Antibody Variants Against a DsrE/DsrF-like Family Protein

The target is a DsrE/DsrF-like family protein from Thermodesulfobacteriales. Its site poses a mixed chemical problem: charged helices lie beside a loop of small residues and strands bearing aromatic rings. A binder must compensate polar groups for the water they lose while fitting closely against nonpolar surface.

Target sequence: MALKLLLHVPDAARYKVALNMGINFLKTRKEGETLTARVLVNAQGITVLLEDDSQADEKRKLFMELGGEIYFCENAMKAFDVPKEKVPAGCFTVPAGIRALVEWQEEGFRYVRA

Starting antibody Fv: VH: QVQLVQSGAEVKKPGSSVKVSCKASGGLIRNFPYSWVRQAPGQGLEWMGWIILKHGKTNYAQKFQGRVIITADESSNTAYMELNSLKSEDTAVYYCAKMLRVNPSPYSKIPRFFIDIWGQGTMVTVSS VL: DIVLTQTPLSLPVSLGDQASISCRSSQSLVDDDGINALHWYLQKPGQSPKLLIYKASSRDSGVPDRFSGSGSGTDFTLKISRVEAEDLGVYFCSQSYDPESLTFGAGTKLELK

Structure prediction before any mutation:
């Protein structure tokens, strides 16, 4: 059985909650299951990249260690003057977050607004 | 956080082989690339190769090509490094290490990785 | 292979001193996204190396802000604003610009005078 989770974070205040949701989801993996989880951060949510938040860093690392992927919208980064160097190692960017949200749902990801 | 625990120290004779294990906990070995690096006594660090299990790819430093075999077993969440035809110069501490991607674009033609977390090291002594 | 030259190889200090370590690359380490694939590690006595700085200037989680990395292209610097006893050990720079040949500097030993 393959389950694909897409957590959308358009609001910085919901970033840590989204990471927790992703962590909890990945921990439910049963033998023979394939679980995929992506976090997409856009809009005002992108400002998490400018924050110094050790709890968010710990959750991000755990989410990634469990196989989660985190994507930051480049259009949002440009709009909020977030340089590419602020993207944590192992995380990704996409040119347009809204397009990625649509494309991944076409690939079978289930959309959850965090 | 991922933790890497390596097998114990080994004493080997010249011409033999050694296989060092590296068990990951706190994460799945399939999710990240892994490198092996060695450090001879009193010397610097020397990269040996990496494995990307998700893509079925390995890459070995030219110096070790033909002598080193890097593998992984997803069912035991363990990576392995085997070094053949041992010489006294191969006496070193051998580290496994988890890697992270440098470049954020998923479409980069050359994905680059750096070492994030190191195992505790395994001393391999090669002597008559 | 990309050669990384560290200077100095030995850096005696007193606690509270500022320390500066140089790493020079035989070629540019800037990738096509403008990111420097140069990283800094600390190996304390009897321990494995640990990540301090990645991508030239980004501190790893939990690394004190007295550590800073700077530079671009071929010339890179690690600075410690006020050396503490826990900072003693050997510092290595490392490049991952060439995914087929990762290399390290020879190390800089930070030690008490």
């Amino acid at each position: 059985m393959a389950l694909k989770l897409l957590l959308h974070v358009p609001d910085a205040a919901r970033y840590k909650v989204a990471l927790n949701m992703g962590i909890n989801f990945l921990k439910t993996r049963k033998e023979g299951e394939t679980l995929t989880a992506r976090v997409l951060v856009n809009a005002q949510g992108i400002t998490v990249l400018l924050e110094d938040d050790s709890q968010a860093d710990e959750k991000r690392k755990l989410f990634m260690e469990l196989g989660g992927e985190i994507y930051f919208c480049e259009n949002a980064m440009k709009a909020f003057d977030v340089p590419k160097e602020k993207v944590p190692a192992g995380c990704f960017t996409v040119p347009a977050g809204i397009r990625a949200l649509v494309e991944w749902q076409e690939e079978g990801f289930r959309y959850v607004r965090a | 956080q991922v933790q890497l625990v390596q097998s114990g120290a080994e004493v080997k004779k010249p011409g033999s082989s050694v296989k060092v294990s590296c068990k990951a906990s706190g994460g799945l070995i399939r999710n990240f690339p892994y490198s092996w690096v060695r450090q001879a006594p009193g010397q610097g660090l020397e990269w040996m190769g990496w494995i990307i299990l998700k893509h079925g790819k390995t890459n070995y430093a030219q110096k070790f090509q033909g002598r080193v075999i890097i593998t992984a077993d997803e069912s035991s969440n363990t990576a392995y490094m085997e070094l053949n035809s041992l010489k006294s110069e191969d006496t070193a501490v051998y580290y496994c290490a988890k890697m992270l991607r440098v470049n954020p674009s998923p479409y980069s033609k050359i994905p680059r990785f750096f070492i994030d977390i190191w195992g505790q090291g395994t001393m391999v002594t090669v002597s008559s | 292979d990309i050669v990384l030259t560290q200077t100095p190889l030995s850096l005696p200090v007193s606690l509270g001193d500022q320390a500066s370590i140089s790493c020079r690359s035989s070629q540019s380490l800037v990738d096509d996204d403008g990111i420097n694939a140069l990283h800094w590690y600390l190996q304390k006595p009897g321990q494995s190396p640990k990540l301090l700085i990645y991508k030239a200037s980004s501190r790893d989680s939990g690394v004190p802000d007295r550590f800073s990395g700077s530079g671009s292209g071929t010339d890179f610097t690690l600075k410690i604003s006020r050396v503490e006893a826990e900072d003693l050990g050997v510092y290595f720079c490392s490049q991952s610009y060439d995914p087929e040949s990762l290399t390290f500097g020879a190390g800089t030993k930070l030690e008490l005078k």

All structures and outcomes here are computed predictions, untested by experiment. Numbering is sequential along each chain, and residues marked heavy or light belong to the binder.

Initially, heavy CDR-H1 and Lys98 surround target Glu65, CDR-H3 runs along target Ala89 to Thr93, and the light chain forms salt bridges with target Lys61 and Lys84. Each mutant is built on and compared with the running best, beginning with this design.

1. Probably, heavy p.Arg101Pro with light p.Asp98Asn leaves the binder holding the target less tightly. Heavy Arg101 makes a backbone hydrogen bond with target Gly90 and lies against target Phe92, whereas proline only grazes them. Its rigid ring may suit this stretch poorly. Light residue 98 has no steady contact in either form. The starting design stays.

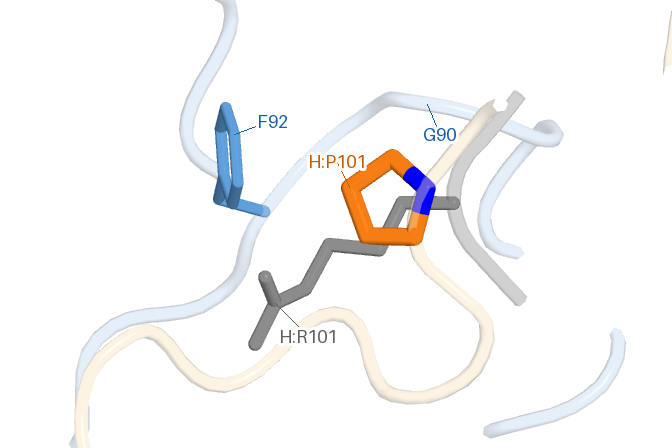
Heavy p.Arg101Pro beside target Gly90 and Phe92, with the old side chain gray, the new one orange and target residues blue. The close-ups each come from a single predicted structure, whose polar contacts are dashed; the text counts only contacts that most of the models share.

2. For the heavy p.Arg101Met and p.Pro104Ile mutant, binding probably improves. Heavy Met101 stays against target Phe92 but loses the Gly90 bond. Heavy Ile104 leaves Phe92, keeping contact with target Lys84 and a backbone bond to Thr93. Both light-chain salt bridges disappear, while heavy Pro106 reaches target Tyr71. Better nonpolar packing may outweigh the losses, and this pair becomes the running best.

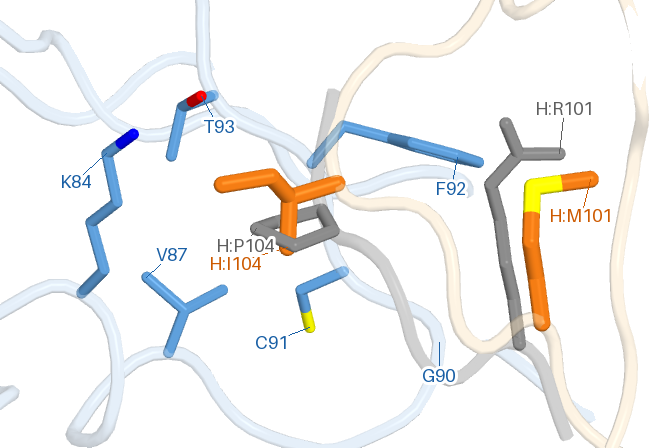
Heavy p.Pro104Ile and p.Arg101Met near target Lys84, Gly90, Phe92 and Thr93.

3. Consider light p.Tyr54Phe with p.Ser58Arg. The pair is predicted to hurt binding. Light Phe54 still rests on target Ala89 but lacks the hydroxyl that bonded to its backbone. Light Arg58 keeps serine's bond to the target Glu85 backbone and adds one to Val87. The contacts show gains as well as losses and do not settle the cause. Neither swap is kept.

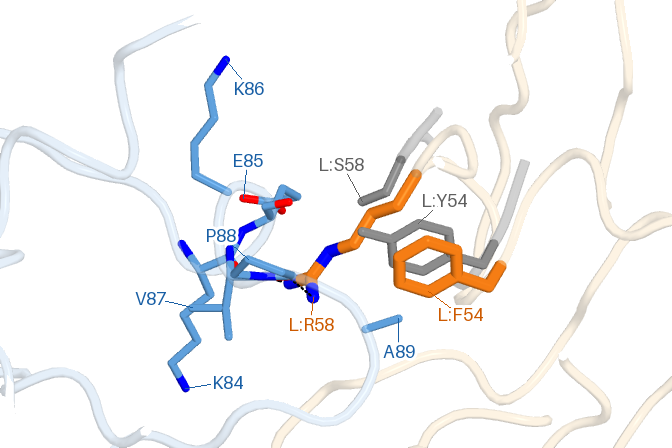
Light p.Ser58Arg and p.Tyr54Phe beside target Glu85, Val87 and Ala89.

4. Heavy p.Phe32Tyr with p.Asn103Leu probably leaves the binder gripping far less tightly. Heavy Phe32 had rested on target Met64 and Glu65, while heavy Asn103 only brushed target Cys91 and Phe92. The mutant cannot be placed reliably, so its contacts are unknown. The helix may need an unmodified phenyl ring, but either swap could be responsible. Both are dropped.

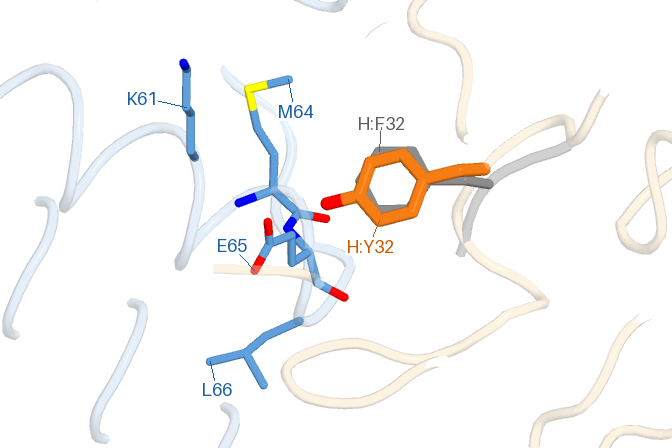
Heavy p.Phe32Tyr near target Met64 and Glu65.

5. For the heavy p.Pro106Gly and p.Phe114Tyr mutant, binding probably deteriorates sharply. Heavy Pro106 had covered target Tyr71 and Phe92, and heavy Phe114 had met target Ala89. Again no dependable arrangement emerges. Glycine removes a ring and loosens the loop, and tyrosine adds a polar group near a methyl; either might be costly. The running best stands.

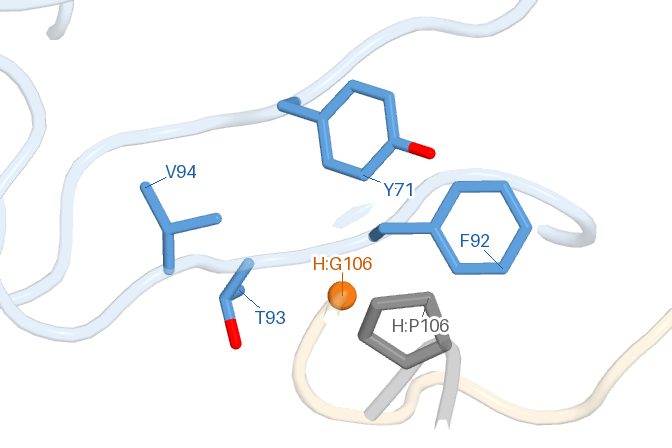
Heavy p.Pro106Gly near target Tyr71 and Phe92.

6. Take heavy p.Phe114Met with light p.Asp33Leu. Predicted binding is about the same. Heavy Met114 takes over the contact with target Ala89, suggesting that an aromatic ring is unnecessary there. Light residue 33 loses its hydrogen bond to target Lys84, but light Ile35 now packs there, and heavy Met101 bonds to target Gly90. These changes may offset one another, and the mutant is not adopted.

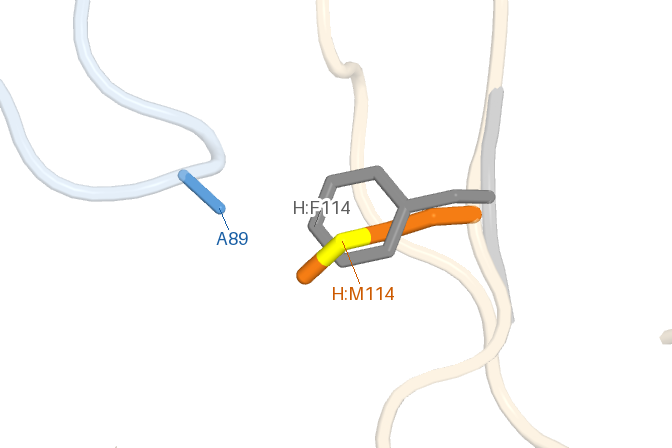
Heavy p.Phe114Met beside target Ala89.

7. Probably, heavy p.Gly27Asp with p.Pro106Leu makes binding much weaker. Heavy Leu106 preserves the contacts with target Tyr71 and Phe92. Heavy Asp27 presses against target Glu65, which glycine only skimmed, and heavy Val2, Leu28 and Asn31 lose their hydrogen bonds to that residue. Repulsion between carboxylates is a plausible cause, although losing proline's rigidity may also matter. Both swaps are discarded.

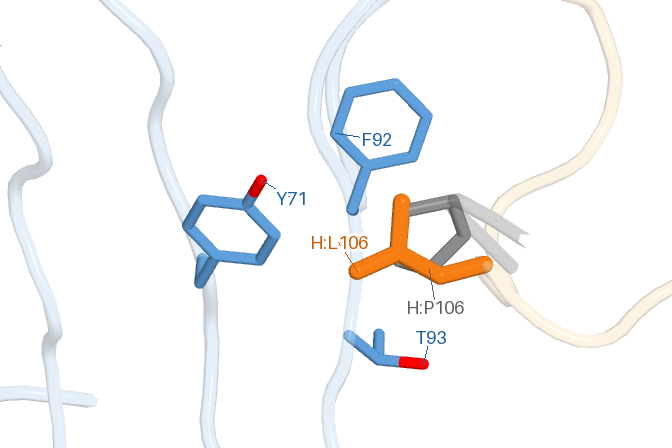
Heavy p.Pro106Leu beside target Tyr71 and Phe92.

8. With heavy p.Phe32Ile and light p.Ser58Thr, binding probably falls steeply. Light Thr58 retains the bond to the target Glu85 backbone. Heavy Ile32, however, loses steady contact with target Met64 and Glu65, and neighboring heavy Leu28 and Asn31 release Glu65 too. The phenyl ring may therefore help seat CDR-H1 on the helix. The running best is unchanged.

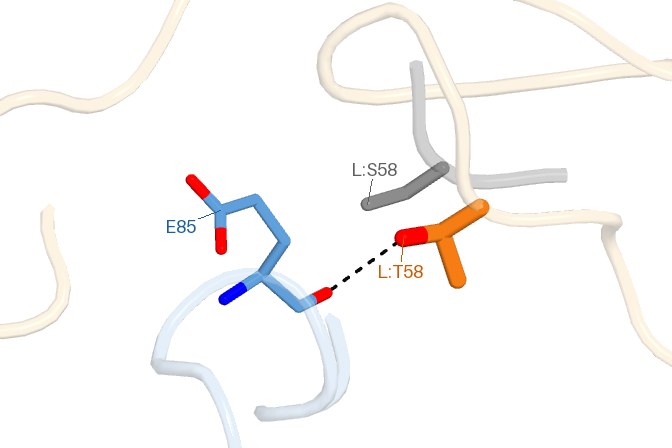
Light p.Ser58Thr beside target Glu85.

9. Now consider heavy p.Phe32Asn with p.Ile104Thr. They are predicted to hurt binding severely. Small, polar heavy Asn32 leaves target Met64 and scarcely reaches Glu65. Heavy Thr104 keeps the backbone bond with target Thr93 but shifts from Lys84 to Val87. Both swaps remove nonpolar surface, which may explain the decline, and neither is retained.

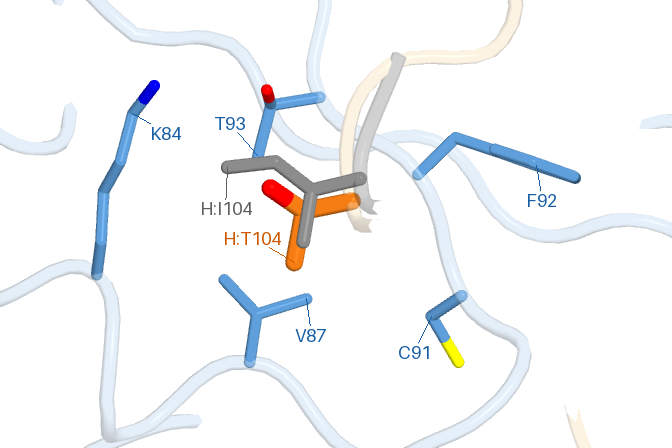
Heavy p.Ile104Thr near target Lys84, Val87 and Thr93.

10. Heavy p.Leu28Ala with p.Leu100His probably leaves the binder attached far more weakly. Heavy Leu28 had bonded to target Glu65 through its backbone, which alanine could also do. Heavy Leu100 had packed against target Ala89, where a polar imidazole may fit badly. With no trustworthy model of the complex, this remains an inference. The pair is set aside.

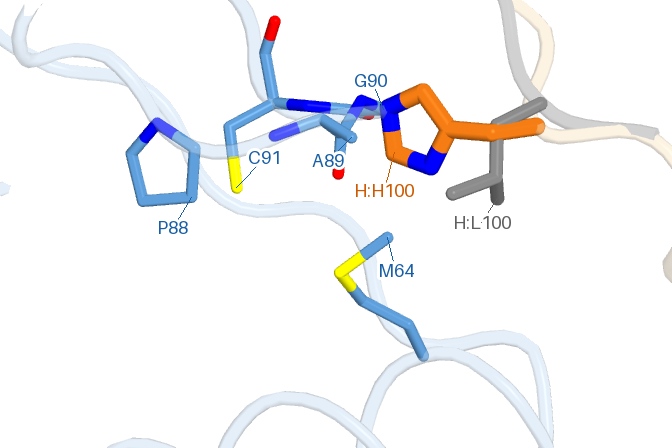
Heavy p.Leu100His, laid onto the earlier design's pose, near target Met64, Ala89 and Gly90.

11. For heavy p.Leu100Arg with light p.Ser58Val, binding probably deteriorates greatly. Arginine puts a charge where leucine met target Ala89, and valine lacks the hydroxyl with which serine can bond to the target Glu85 backbone. Both changes could be unfavorable, but the mutant's placement is too uncertain to tell. Neither goes forward.

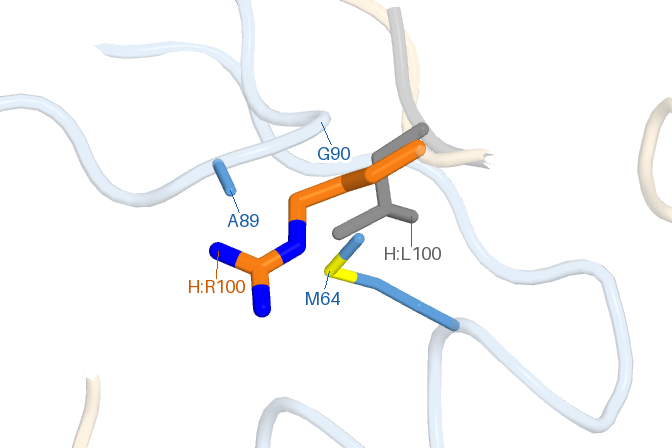
Heavy p.Leu100Arg, laid onto the earlier design's pose, near target Met64, Ala89 and Gly90.

12. Turn to heavy p.Leu28Ser with p.Phe114Leu. Together they are expected to help binding. Heavy Ser28 loses the backbone bond with target Glu65, and heavy Leu114 only grazes target Ala89. Elsewhere, heavy Met101 bonds to target Gly90, heavy Ile104 reaches target Val87, and light Tyr54 trades its Ala89 hydrogen bond for packing on target Pro88. Smaller side chains may let the surfaces settle together. This mutant becomes the running best.

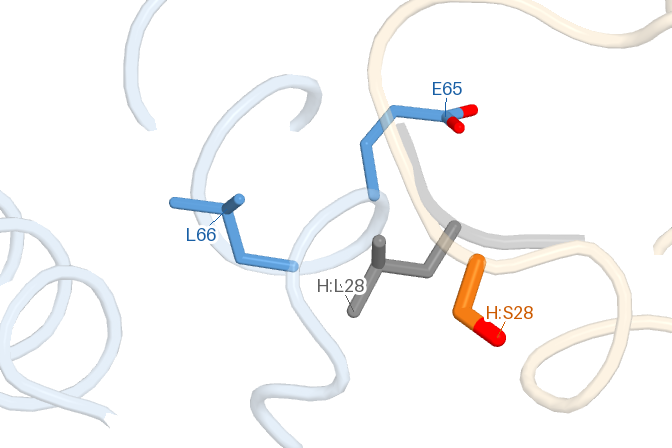
Heavy p.Leu28Ser near target Glu65 and Leu66.

13. Probably, heavy p.Ile104Pro with light p.Ser101Ala loosens binding considerably. Heavy Pro104 keeps the backbone bond with target Thr93 and the Val87 contact, but exchanges packing on Lys84 and Thr93 for Phe92. Light residue 101 has no steady contact before or after, so losing the branched isoleucine is the likelier cause. The running best holds.

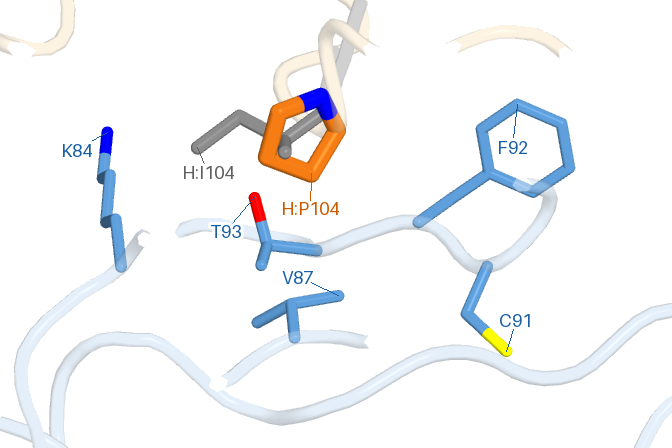
Heavy p.Ile104Pro among target Lys84, Val87, Phe92 and Thr93.

14. For the heavy p.Gly56Asp and p.Met101Arg mutant, binding probably improves. Heavy Arg101, like methionine, bonds through its backbone to target Gly90 and packs against Phe92. Heavy residue 56, in CDR-H2, makes no steady contact in either form. The contacts do not explain the gain, but both swaps enter the running best.

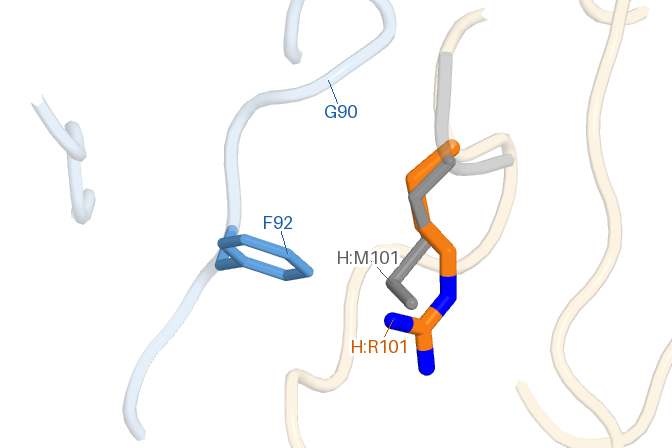
Heavy p.Met101Arg beside target Gly90 and Phe92.

15. Consider heavy p.Arg101Pro with p.Ile104Pro. The combination is predicted to hurt binding. Heavy Pro101 touches target Phe92 but loses the Gly90 bond. Heavy Pro104 stays bonded to target Thr93 while leaving Lys84 and Val87 for Phe92, and light Ile35 also leaves Lys84. As earlier mutants suggest, proline seems to suit neither position, and both swaps are declined.

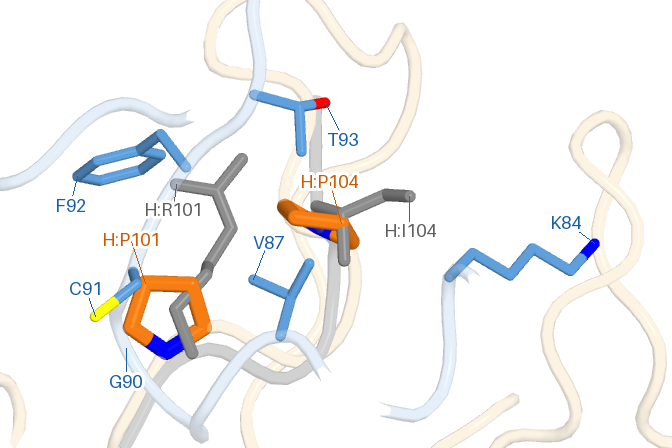
Heavy p.Ile104Pro and p.Arg101Pro near target Lys84, Val87, Gly90, Phe92 and Thr93.

The best design overall is mutant 14, which carries heavy p.Leu28Ser, p.Gly56Asp, p.Pro104Ile and p.Phe114Leu. Its interface is modelled with confidence, and it is predicted to bind far better than the start.

Final sequence: VH: QVQLVQSGAEVKKPGSSVKVSCKASGGSIRNFPYSWVRQAPGQGLEWMGWIILKHDKTNYAQKFQGRVIITADESSNTAYMELNSLKSEDTAVYYCAKMLRVNISPYSKIPRFLIDIWGQGTMVTVSS VL: DIVLTQTPLSLPVSLGDQASISCRSSQSLVDDDGINALHWYLQKPGQSPKLLIYKASSRDSGVPDRFSGSGSGTDFTLKISRVEAEDLGVYFCSQSYDPESLTFGAGTKLELK

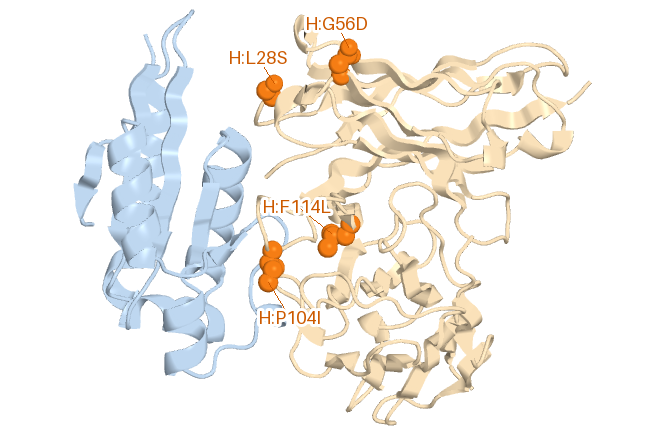
The final complex, with the target pale blue, the binder pale orange and side chains that differ from the start as orange spheres.

Because swaps come in pairs, single-position preferences are inferences. At the target's Met64 and Glu65, the predictions favor heavy Phe32 for packing, Gly27 and Asn31 for hydrogen bonds, and Lys98 for a salt bridge. Along its loop and strands, they favor nonpolar heavy Leu100 at Ala89, a long side chain such as Arg101 at Phe92, branched Ile104 against Lys84, Val87 and Thr93, and rigid Pro106 over Tyr71 and Phe92. Heavy position 28 can be small, and 114 accepts leucine or methionine.

The light chain completes the modelled interface, with Tyr54 on target Pro88 and Ala89, Lys55 and Ser58 bonding to target backbone, and Asp60 pairing with target Lys61. The predictions argue against replacing heavy Phe32 or Pro106, placing an acid beside target Glu65, putting polar or charged groups at heavy 100, and using proline at heavy 101 or 104.